# Mutating an antibody Fv against an SseB N-terminal domain protein

The target is an SseB protein N-terminal domain-containing protein from unclassified *Nocardioides*.

Target sequence: MNDQQSTRQSPAPPVVYLPVQTDADGQVTDVKMLKLGDGRVALLAYTALDRLIDAWGDHQSWLLFETRKVDDIRQVKHFDVKLLDVDVPAELRPGPPQDVKA

Starting Fv, with each chain numbered sequentially: VH: QVQLVQSGAEVVKPGASVKVSCKASGYSSNIKALHWVRQAPGQGLEWIGSINSALLYANYAQKFQGRATLTVDTSISTAYMELSRLRSDDTAVYYCTRFFSSSRTDMWVWGKGTTVTVSS VL: DIVMTQTPLSLSVTPGQPASISCKSSQSPNNPNQKSFYSWYLQKPGQSPQSLIYKISNRFSGVPDRFSGSGSGTDFTLKISRVEAEDVGVYYCGQRFQQLLTFGSGTKVEIK

Folding the sequences together gives this model.
């Protein structure tokens, strides 16, 4: 059986993983979006953490988020489409966090 | 300096709902992440939930799922906590608190609390 | 859910003597993207809580240097090198993880 992820819709799980930006205190400040080749902005969501890590690398911050509330994000940030379990260009993937000394 | 100003004390009957407000005042910062915490008489601090205005997203402690609703009106810098189907063991002081960070100061700012008494 | 276990539940201290409060977390996530932040709070009689320590060992502005925090893994400690009368109240540890905040049960500190 091929484990290849299909982008065709089936009912989404009740929660998804969202790639997010956090500040130095771990507070979420933004959600990561992808600008598509046709100019549309996509919100990216993942059905499992390992799929997010495969797409974004293991330095990407994430948030477990109720699927039914994802569209409410439009109240604070624009996006045209929601995409599930898709890969991202390597240049968007964050590198290791810098060491911080007090 | 930022202050969190909470609404006044409430006396409510079992089964009713209560809505507590928390307004940020002082020099401006948006409510990014704001937490609601309660303390029953003689008891410790109990986290109810948080709301993050960057995503307009609320998280709740499992105990409060389905009973608590957190909202923000960013136009007046005010957060709200609504608790429904009140019982006598919901009698408590309800606090809002927010982490504030500047180039010179990091601190949790706490409201003074709102006493909610559930009495028949 | 994360549980924070705090000991002792109460502490009676002679003025000028040291005090130590311990806090244990039920979980210490081991993931580069999932980091807990550990704090200490003081609630003086009749007041709302106030912040003492964040990120294990950093004092908030205005907190005297007789307060110090330490710890690693799931074990965290608040020390007061010389307890003063204004230090009475209930001390709470806290853990913030993925926008969730969990408190310890509290330690009541009294002067004797």
């Amino acid at each position: 059986m091929n484990d290849q992820q299909s982008t065709r819709q089936s009912p989404a799980p009740p929660v998804v993983y969202l790639p997010v930006q956090t500040d130095a205190d771990g507070q979420v400040t933004d959600v990561k979006m992808l600008k598509l080749g046709d100019g549309r902005v996509a919100l990216l969501a993942y059905t499992a953490l390992d799929r997010l890590i495969d797409a974004w690398g293991d330095h990407q911050s994430w948030l477990l988020f109720e699927t039914r509330k994802v569209d409410d994000i439009r109240q604070v940030k624009h996006f045209d489409v929601k995409l599930l379990d898709v890969d991202v260009p390597a240049e968007l993937r964050p590198g290791p966090p810098q060491d911080v000394k007090a | 300096q930022v202050q969190l100003v909470q609404s006044g004390a409430e006396v409510v009957k079992p089964g009713a709902s209560v809505k507590v407000s928390c307004k940020a005042s002082g020099y401006s910062s948006n409510i990014k992440a704001l937490h609601w915490v309660r303390q029953a008489p003689g008891q410790g601090l109990e986290w109810i939930g948080s709301i993050n205005s960057a995503l307009l997203y609320a998280n709740y402690a499992q105990k409060f799922q389905g009973r608590a609703t957190l909202t923000v009106d960013t136009s007046i810098s005010t957060a709200y906590m609504e608790l429904s189907r009140l019982r006598s063991d919901d009698t408590a002081v309800y606090y809002c608190t927010r982490f504030f960070s500047s180039s010179r100061t990091d601190m949790w700012v706490w409201g003074k609390g709102t006493t909610v008494t559930v009495s028949s | 859910d994360i549980v924070m276990t705090q000991t002792p539940l109460s502490l009676s201290v002679t003025p000028g003597q040291p005090a130590s409060i311990s806090c244990k977390s039920s979980q210490s996530p081991n993931n580069p993207n999932q980091k807990s932040f550990y704090s200490w709070y003081l609630q003086k009689p009749g007041q709302s809580p106030q912040s003492l320590i964040y990120k294990i060992s950093n004092r908030f502005s205005g907190v005297p240097d007789r307060f110090s925090g330490s710890g690693s893994g799931t074990d965290f400690t608040l020390k007061i090198s010389r307890v003063e009368a204004e230090d009475v109240g209930v001390y709470y540890c806290g853990q913030r993880f993925q926008q969730l905040l969990t408190f310890g049960s509290g330690t009541k500190v009294e002067i004797k």

All structures and binding effects described here are computed, not measured.

## Round 1: VL p.Asn58Leu

VL Asn58, in CDR-L2, has no lasting contact with the target. The leucine variant is predicted to bind about as well as the starting design, which remains the template for further mutations. Leucine does not engage the target either, and losing the contact between VL Gln98 and target Trp62 has no apparent cost.

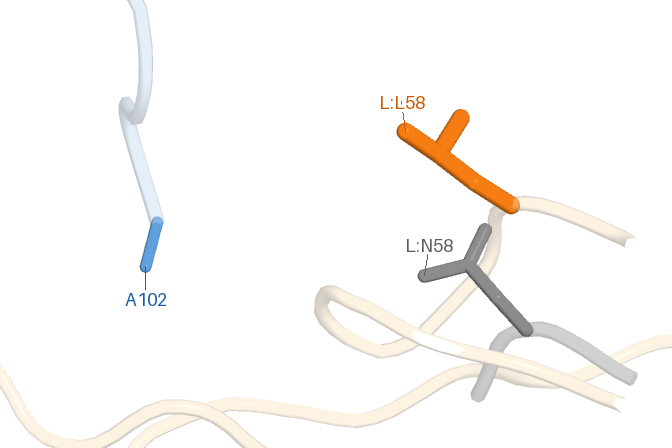
VL p.Asn58Leu near target Ala102, with the old side chain gray, the new one orange and target residues blue. These views use one predicted model apiece and draw its polar contacts as dashes; the text follows the consensus of the predictions, so the two can differ.

## Round 2: VL p.Phe37Arg

VL Phe37, in CDR-L1, lies against target loop residues Asp25 and Gly26. Binding is predicted to be essentially unaffected, so the template stays. Arginine still rests on Asp25 and hydrogen-bonds to the target backbone at Ala24 and Asp25, perhaps an even trade for the ring.

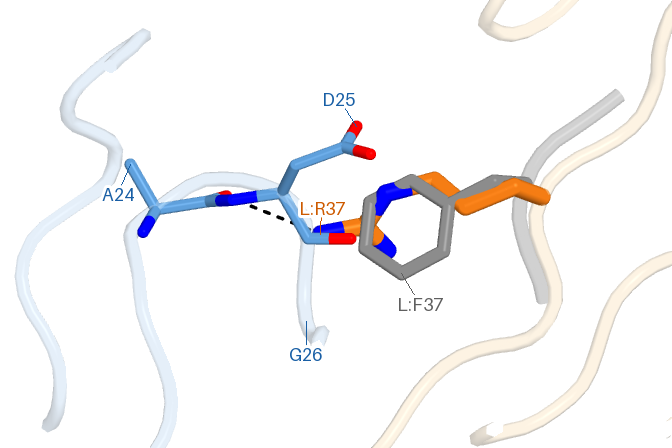
VL p.Phe37Arg with target Ala24, Asp25 and Gly26.

## Round 3: VL p.Arg96Asn

VL Arg96, in CDR-L3, hydrogen-bonds to the backbone of target Asp25. The asparagine variant is expected to bind more strongly, and it becomes the template.

Asparagine keeps that bond and adds one to target Gln27. VH Lys32 and Ala33 now meet target Thr29 and Gln27, respectively, although VL Lys55 loses its salt bridge to Asp25. The shorter side chain may let this target loop settle more snugly between the chains.

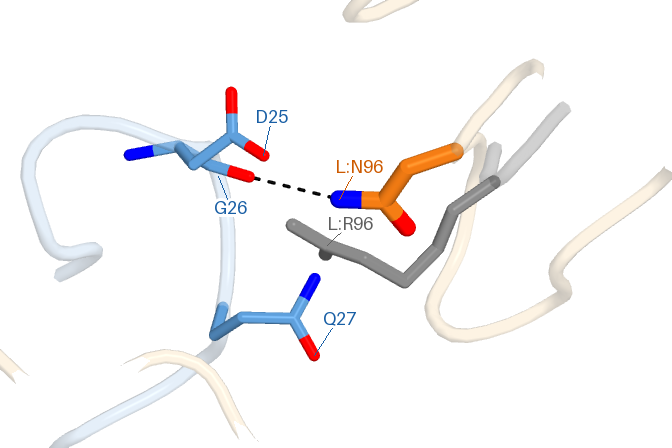
VL p.Arg96Asn with target Asp25, Gly26 and Gln27.

## Round 4: VH p.Phe99Tyr

VH Phe99, in CDR-H3, sits against target Asp23, Ala24, Asp25 and Gln27. Tyrosine sharply lowers predicted affinity and is not kept. The complex cannot be modelled reliably, so the cause is uncertain, but there may be no room for the added hydroxyl.

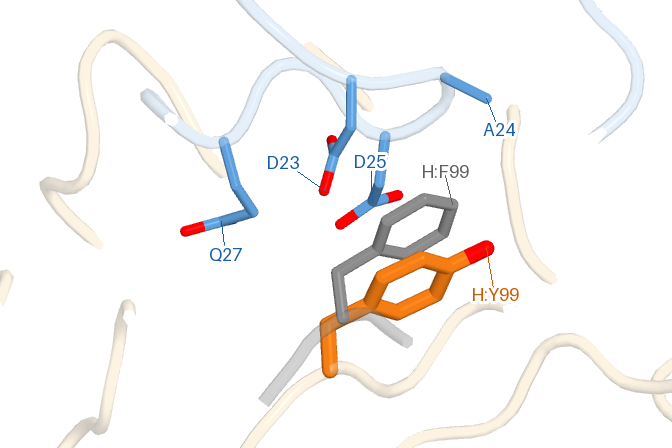
VH p.Phe99Tyr with target Asp23, Ala24, Asp25 and Gln27.

## Round 5: VH p.Ser101Val

VH Ser101, also in CDR-H3, hydrogen-bonds to target Lys101. The valine variant is predicted to bind much worse and is dropped. Valine only grazes target Asp23, while VH Ser102 lets go of target Lys101 and VH Phe99 leaves target Ala24. The branched side chain may distort CDR-H3.

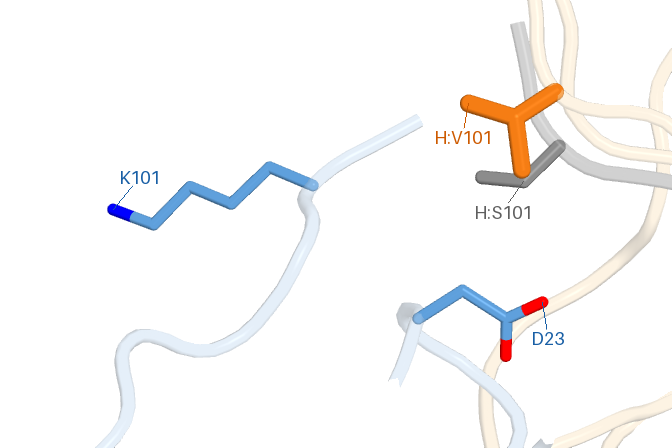
VH p.Ser101Val with target Asp23 and Lys101.

## Round 6: VH p.Leu55Phe

VH Leu55, in CDR-H2, touches a hydrophobic patch formed by target Val28, Val31 and Phe65. Phenylalanine is predicted to disfavour the interaction, so leucine stays. The ring also reaches target Leu63 and Ile73, but VH Ala33 loses target Gln27 and VH Tyr57 loses target Lys69. Its bulk may unsettle its neighbours.

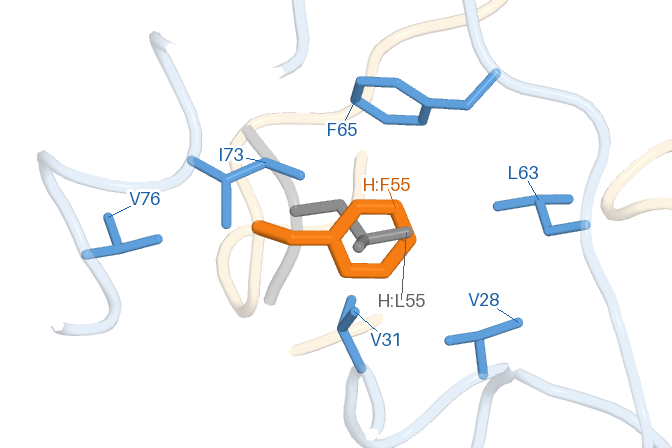
VH p.Leu55Phe with target Val28, Val31, Leu63, Phe65, Ile73 and Val76.

## Round 7: VH p.Ser103Arg/p.Asp106Thr and VL p.Asn58Tyr

VH Ser103 brushes target Lys101 and Ala102, VH Asp106 forms a salt bridge with Lys101 but lies near target Asp99, and VL Asn58 is unengaged. This variant is expected to bind on par with the template, which stays.

None of the new residues holds the target, and VH Ser101 and Ser102 lose their bonds to target Lys101. That lysine thus looks dispensable, which suggests that round 5 cost more than a hydrogen bond.

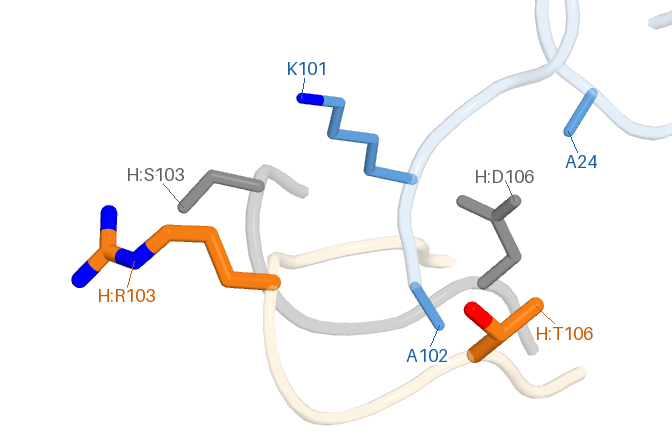
VH p.Ser103Arg/p.Asp106Thr with target Ala24, Lys101 and Ala102.

## Round 8: VL p.Asn31Tyr

VL Asn31, in CDR-L1, makes no consistent target contact. Tyrosine raises predicted affinity and joins the template. Its ring lies against target Trp62, while VL Pro32 gains a backbone hydrogen bond to Trp62 and touches target Ile53. Covering the tryptophan plausibly anchors CDR-L1.

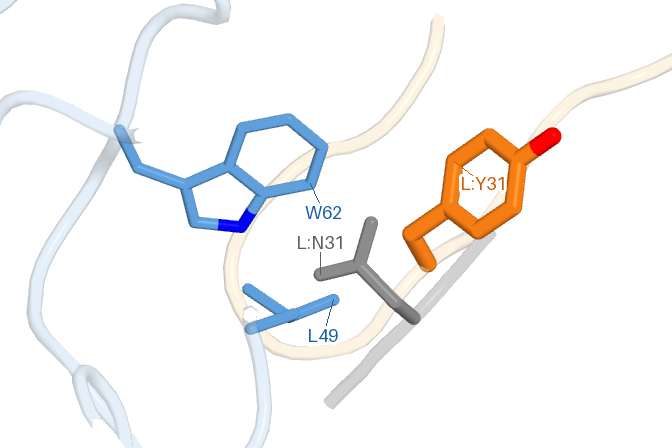
VL p.Asn31Tyr with target Leu49 and Trp62.

## Round 9: VH p.Asp106Arg

In this template, VH Asp106 only skims target Ala24. The arginine variant is predicted to bind far worse and is discarded. Arginine contacts target Ala24, Val100 and Ala102, but VL Asn96 loses a hydrogen bond to target Asp25. Since threonine was tolerated in round 7, added length or positive charge is a likelier cause than loss of the acid.

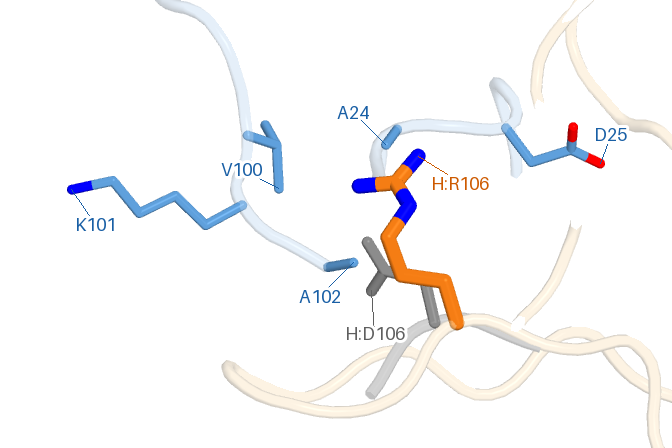
VH p.Asp106Arg with target Ala24, Asp25, Val100, Lys101 and Ala102.

## Round 10: VL p.Pro29Leu

VL Pro29, in CDR-L1, does not engage the target. Leucine leaves the predicted interaction about the same and is not adopted. It finds no partner either, and the interface is unchanged.

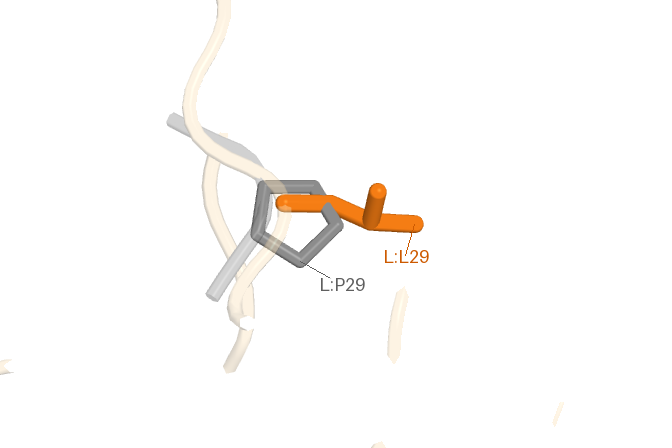
VL p.Pro29Leu, with no target residue close enough to draw.

## Round 11: VH p.Phe99Leu

VH Phe99 now rests against target Asp23, Ala24 and Asp25. The leucine variant is expected to bind much more weakly, so phenylalanine stays.

Leucine reaches only Asp25, and VH Lys32, His35 and Trp108 lose their hydrogen bonds to target Thr29, Gln27 and Asp25, respectively. Together with round 4, this suggests that the loop needs the particular shape of a phenyl ring.

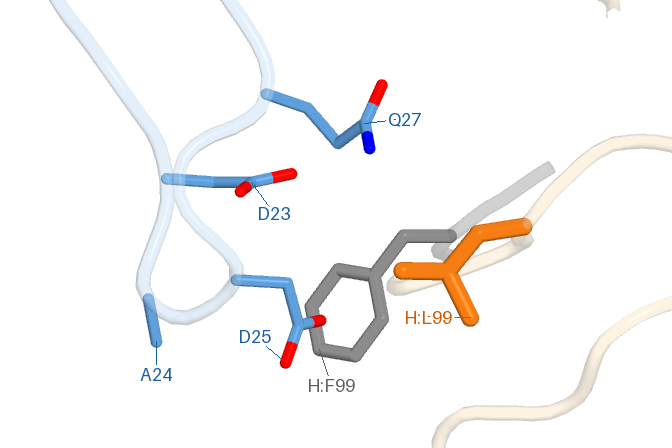
VH p.Phe99Leu with target Asp23, Ala24, Asp25 and Gln27.

## Round 12: VH p.Leu55Ile/p.Leu56Asn and VL p.Tyr31Leu

VH Leu55 touches target Val31 and Phe65, VH Leu56 meets target helix residues Gln75 and Val76, and VL Tyr31 covers target Trp62. Together the mutations raise predicted affinity, and all enter the template.

VH Ile55 contacts target Val28 and Val31, and VL Leu31 stays on Trp62. VH Asn56 keeps Val76 and hydrogen-bonds to the backbone of target Asp72, something a leucine side chain cannot do. That bond may help, but this round cannot separate the contributions.

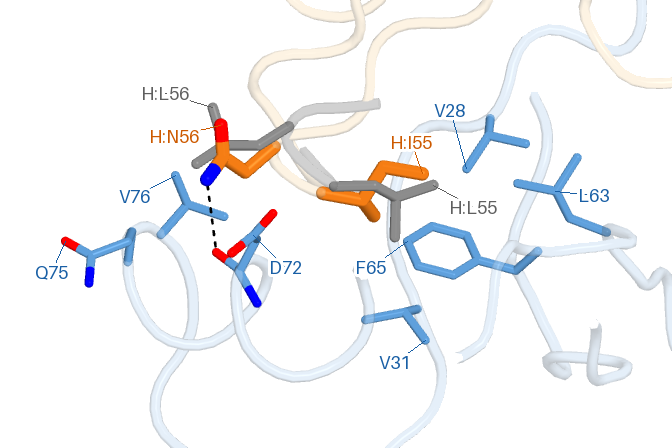
VH p.Leu55Ile/p.Leu56Asn with target Val28, Val31, Leu63, Phe65, Asp72, Gln75 and Val76.

## Round 13: VH p.Ala54Thr/p.Ile55Lys and VL p.Lys55Met

VH Ala54 lightly touches target Thr29 and Val76, VH Ile55 sits on target Val28 and Val31, and VL Lys55 grazes target Ala24 and Asp25. The variant is predicted to bind far worse and is set aside. No dependable binding mode emerges. A lysine in the hydrophobic patch is an obvious suspect, though the other mutations could contribute.

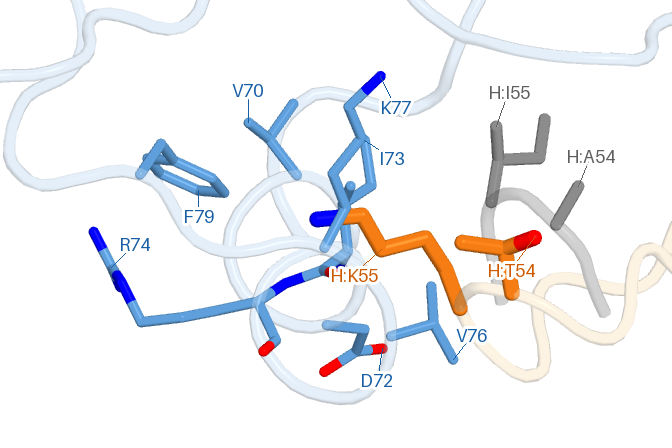
VH p.Ala54Thr/p.Ile55Lys laid onto the template's pose, with target residues including Asp72, Ile73 and Val76.

## Round 14: VL p.Leu31Tyr

VL Leu31 rests on target Trp62. Restoring tyrosine leaves predicted binding essentially unaffected, so leucine stays. Tyrosine touches Trp62 and target Leu49, while VL Pro32 loses Leu49. Either side chain seems to serve, which points to the VH pair as the source of the gain in round 12.

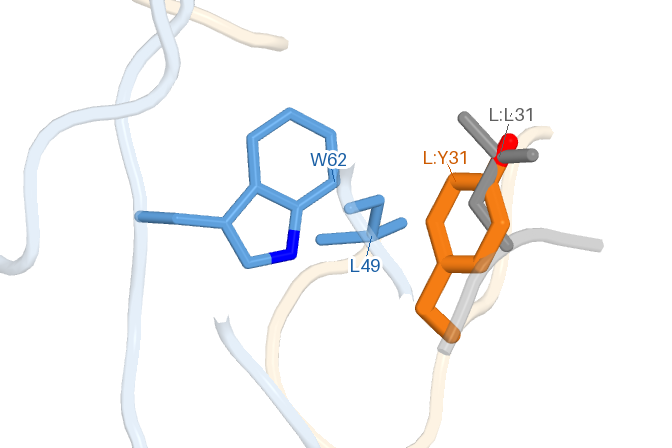
VL p.Leu31Tyr with target Leu49 and Trp62.

## Round 15: VH p.Ala54Asn

VH Ala54 has only glancing contact with target Thr29 and Val76. The asparagine variant is expected to bind more weakly and is not kept. Asparagine presses against Thr29, but VH Lys32 loses that residue and VL Asn96 loses hydrogen bonds to target Asp25 and Gln27. The larger side chain may nudge the target loop out of place.

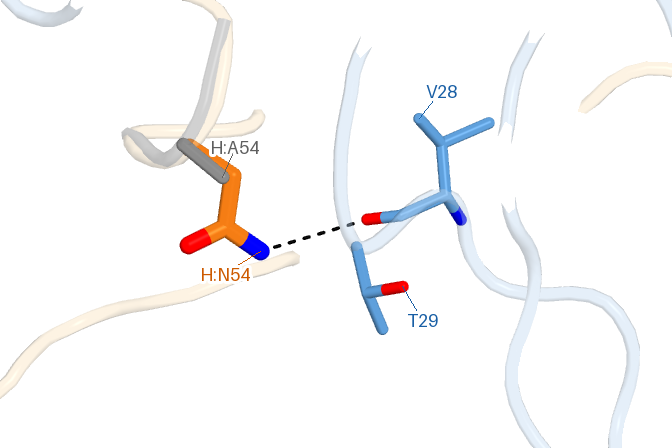
VH p.Ala54Asn with target Val28 and Thr29.

## Round 16: VH p.Ala33His

VH Ala33, in CDR-H1, just reaches target Gln27 and Val28. Histidine lowers predicted affinity, so alanine stays. It hydrogen-bonds to target Asp23 and leans on Gln27, yet the same VH Lys32 and VL Asn96 contacts disappear as in round 15, again suggesting crowding.

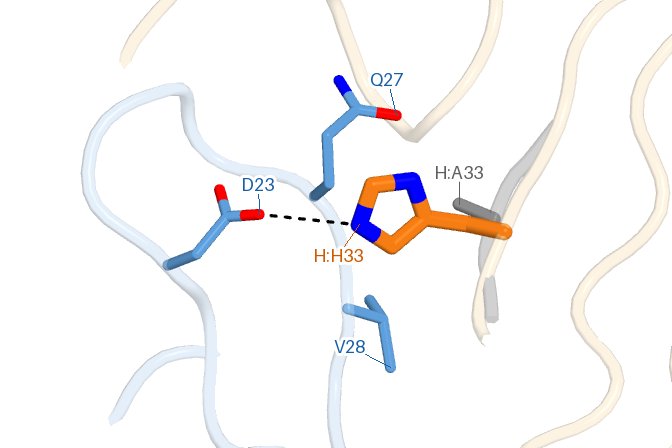
VH p.Ala33His with target Asp23, Gln27 and Val28.

## The resulting design

The best design is the template from round 12, which differs from the start by VH p.Leu55Ile/p.Leu56Asn and VL p.Asn31Leu/p.Arg96Asn. It is predicted to bind far better than the starting Fv, with a confidently modelled interface.

Final sequence: VH: QVQLVQSGAEVVKPGASVKVSCKASGYSSNIKALHWVRQAPGQGLEWIGSINSAINYANYAQKFQGRATLTVDTSISTAYMELSRLRSDDTAVYYCTRFFSSSRTDMWVWGKGTTVTVSS VL: DIVMTQTPLSLSVTPGQPASISCKSSQSPNLPNQKSFYSWYLQKPGQSPQSLIYKISNRFSGVPDRFSGSGSGTDFTLKISRVEAEDVGVYYCGQNFQQLLTFGSGTKVEIK

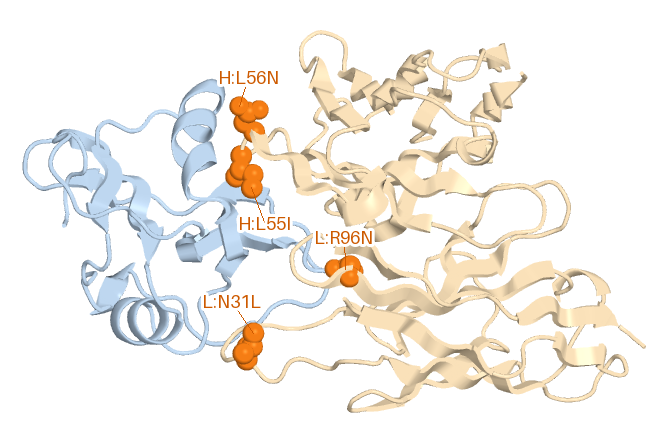
The final complex, with the target pale blue, the binder pale orange and side chains that differ from the start as orange spheres.

## What this target wants from a binder

The predictions favour a close fit around the target stretch from Asp23 to Thr29. That means phenylalanine at VH 99 and a short polar asparagine at VL 96, supported by hydrogen bonds from VH His35, Asn52 and Trp108 and VL Gln99.

On the flanks, they favour leucine or tyrosine at VL 31 against target Trp62, and an aliphatic residue at VH 55 against target Val28 and Val31. The best design pairs isoleucine at VH 55 with VH Asn56, which bonds to the target helix.

The predictions disfavour enlarging VH Ala33 or Ala54, replacing VH Phe99, and placing valine at VH 101, arginine at VH 106, or phenylalanine and possibly lysine at VH 55. The changes tried at VL 29, 37 and 58 make little predicted difference. Extra contacts appear to be a poor bargain whenever they disturb the grip on the central target loop.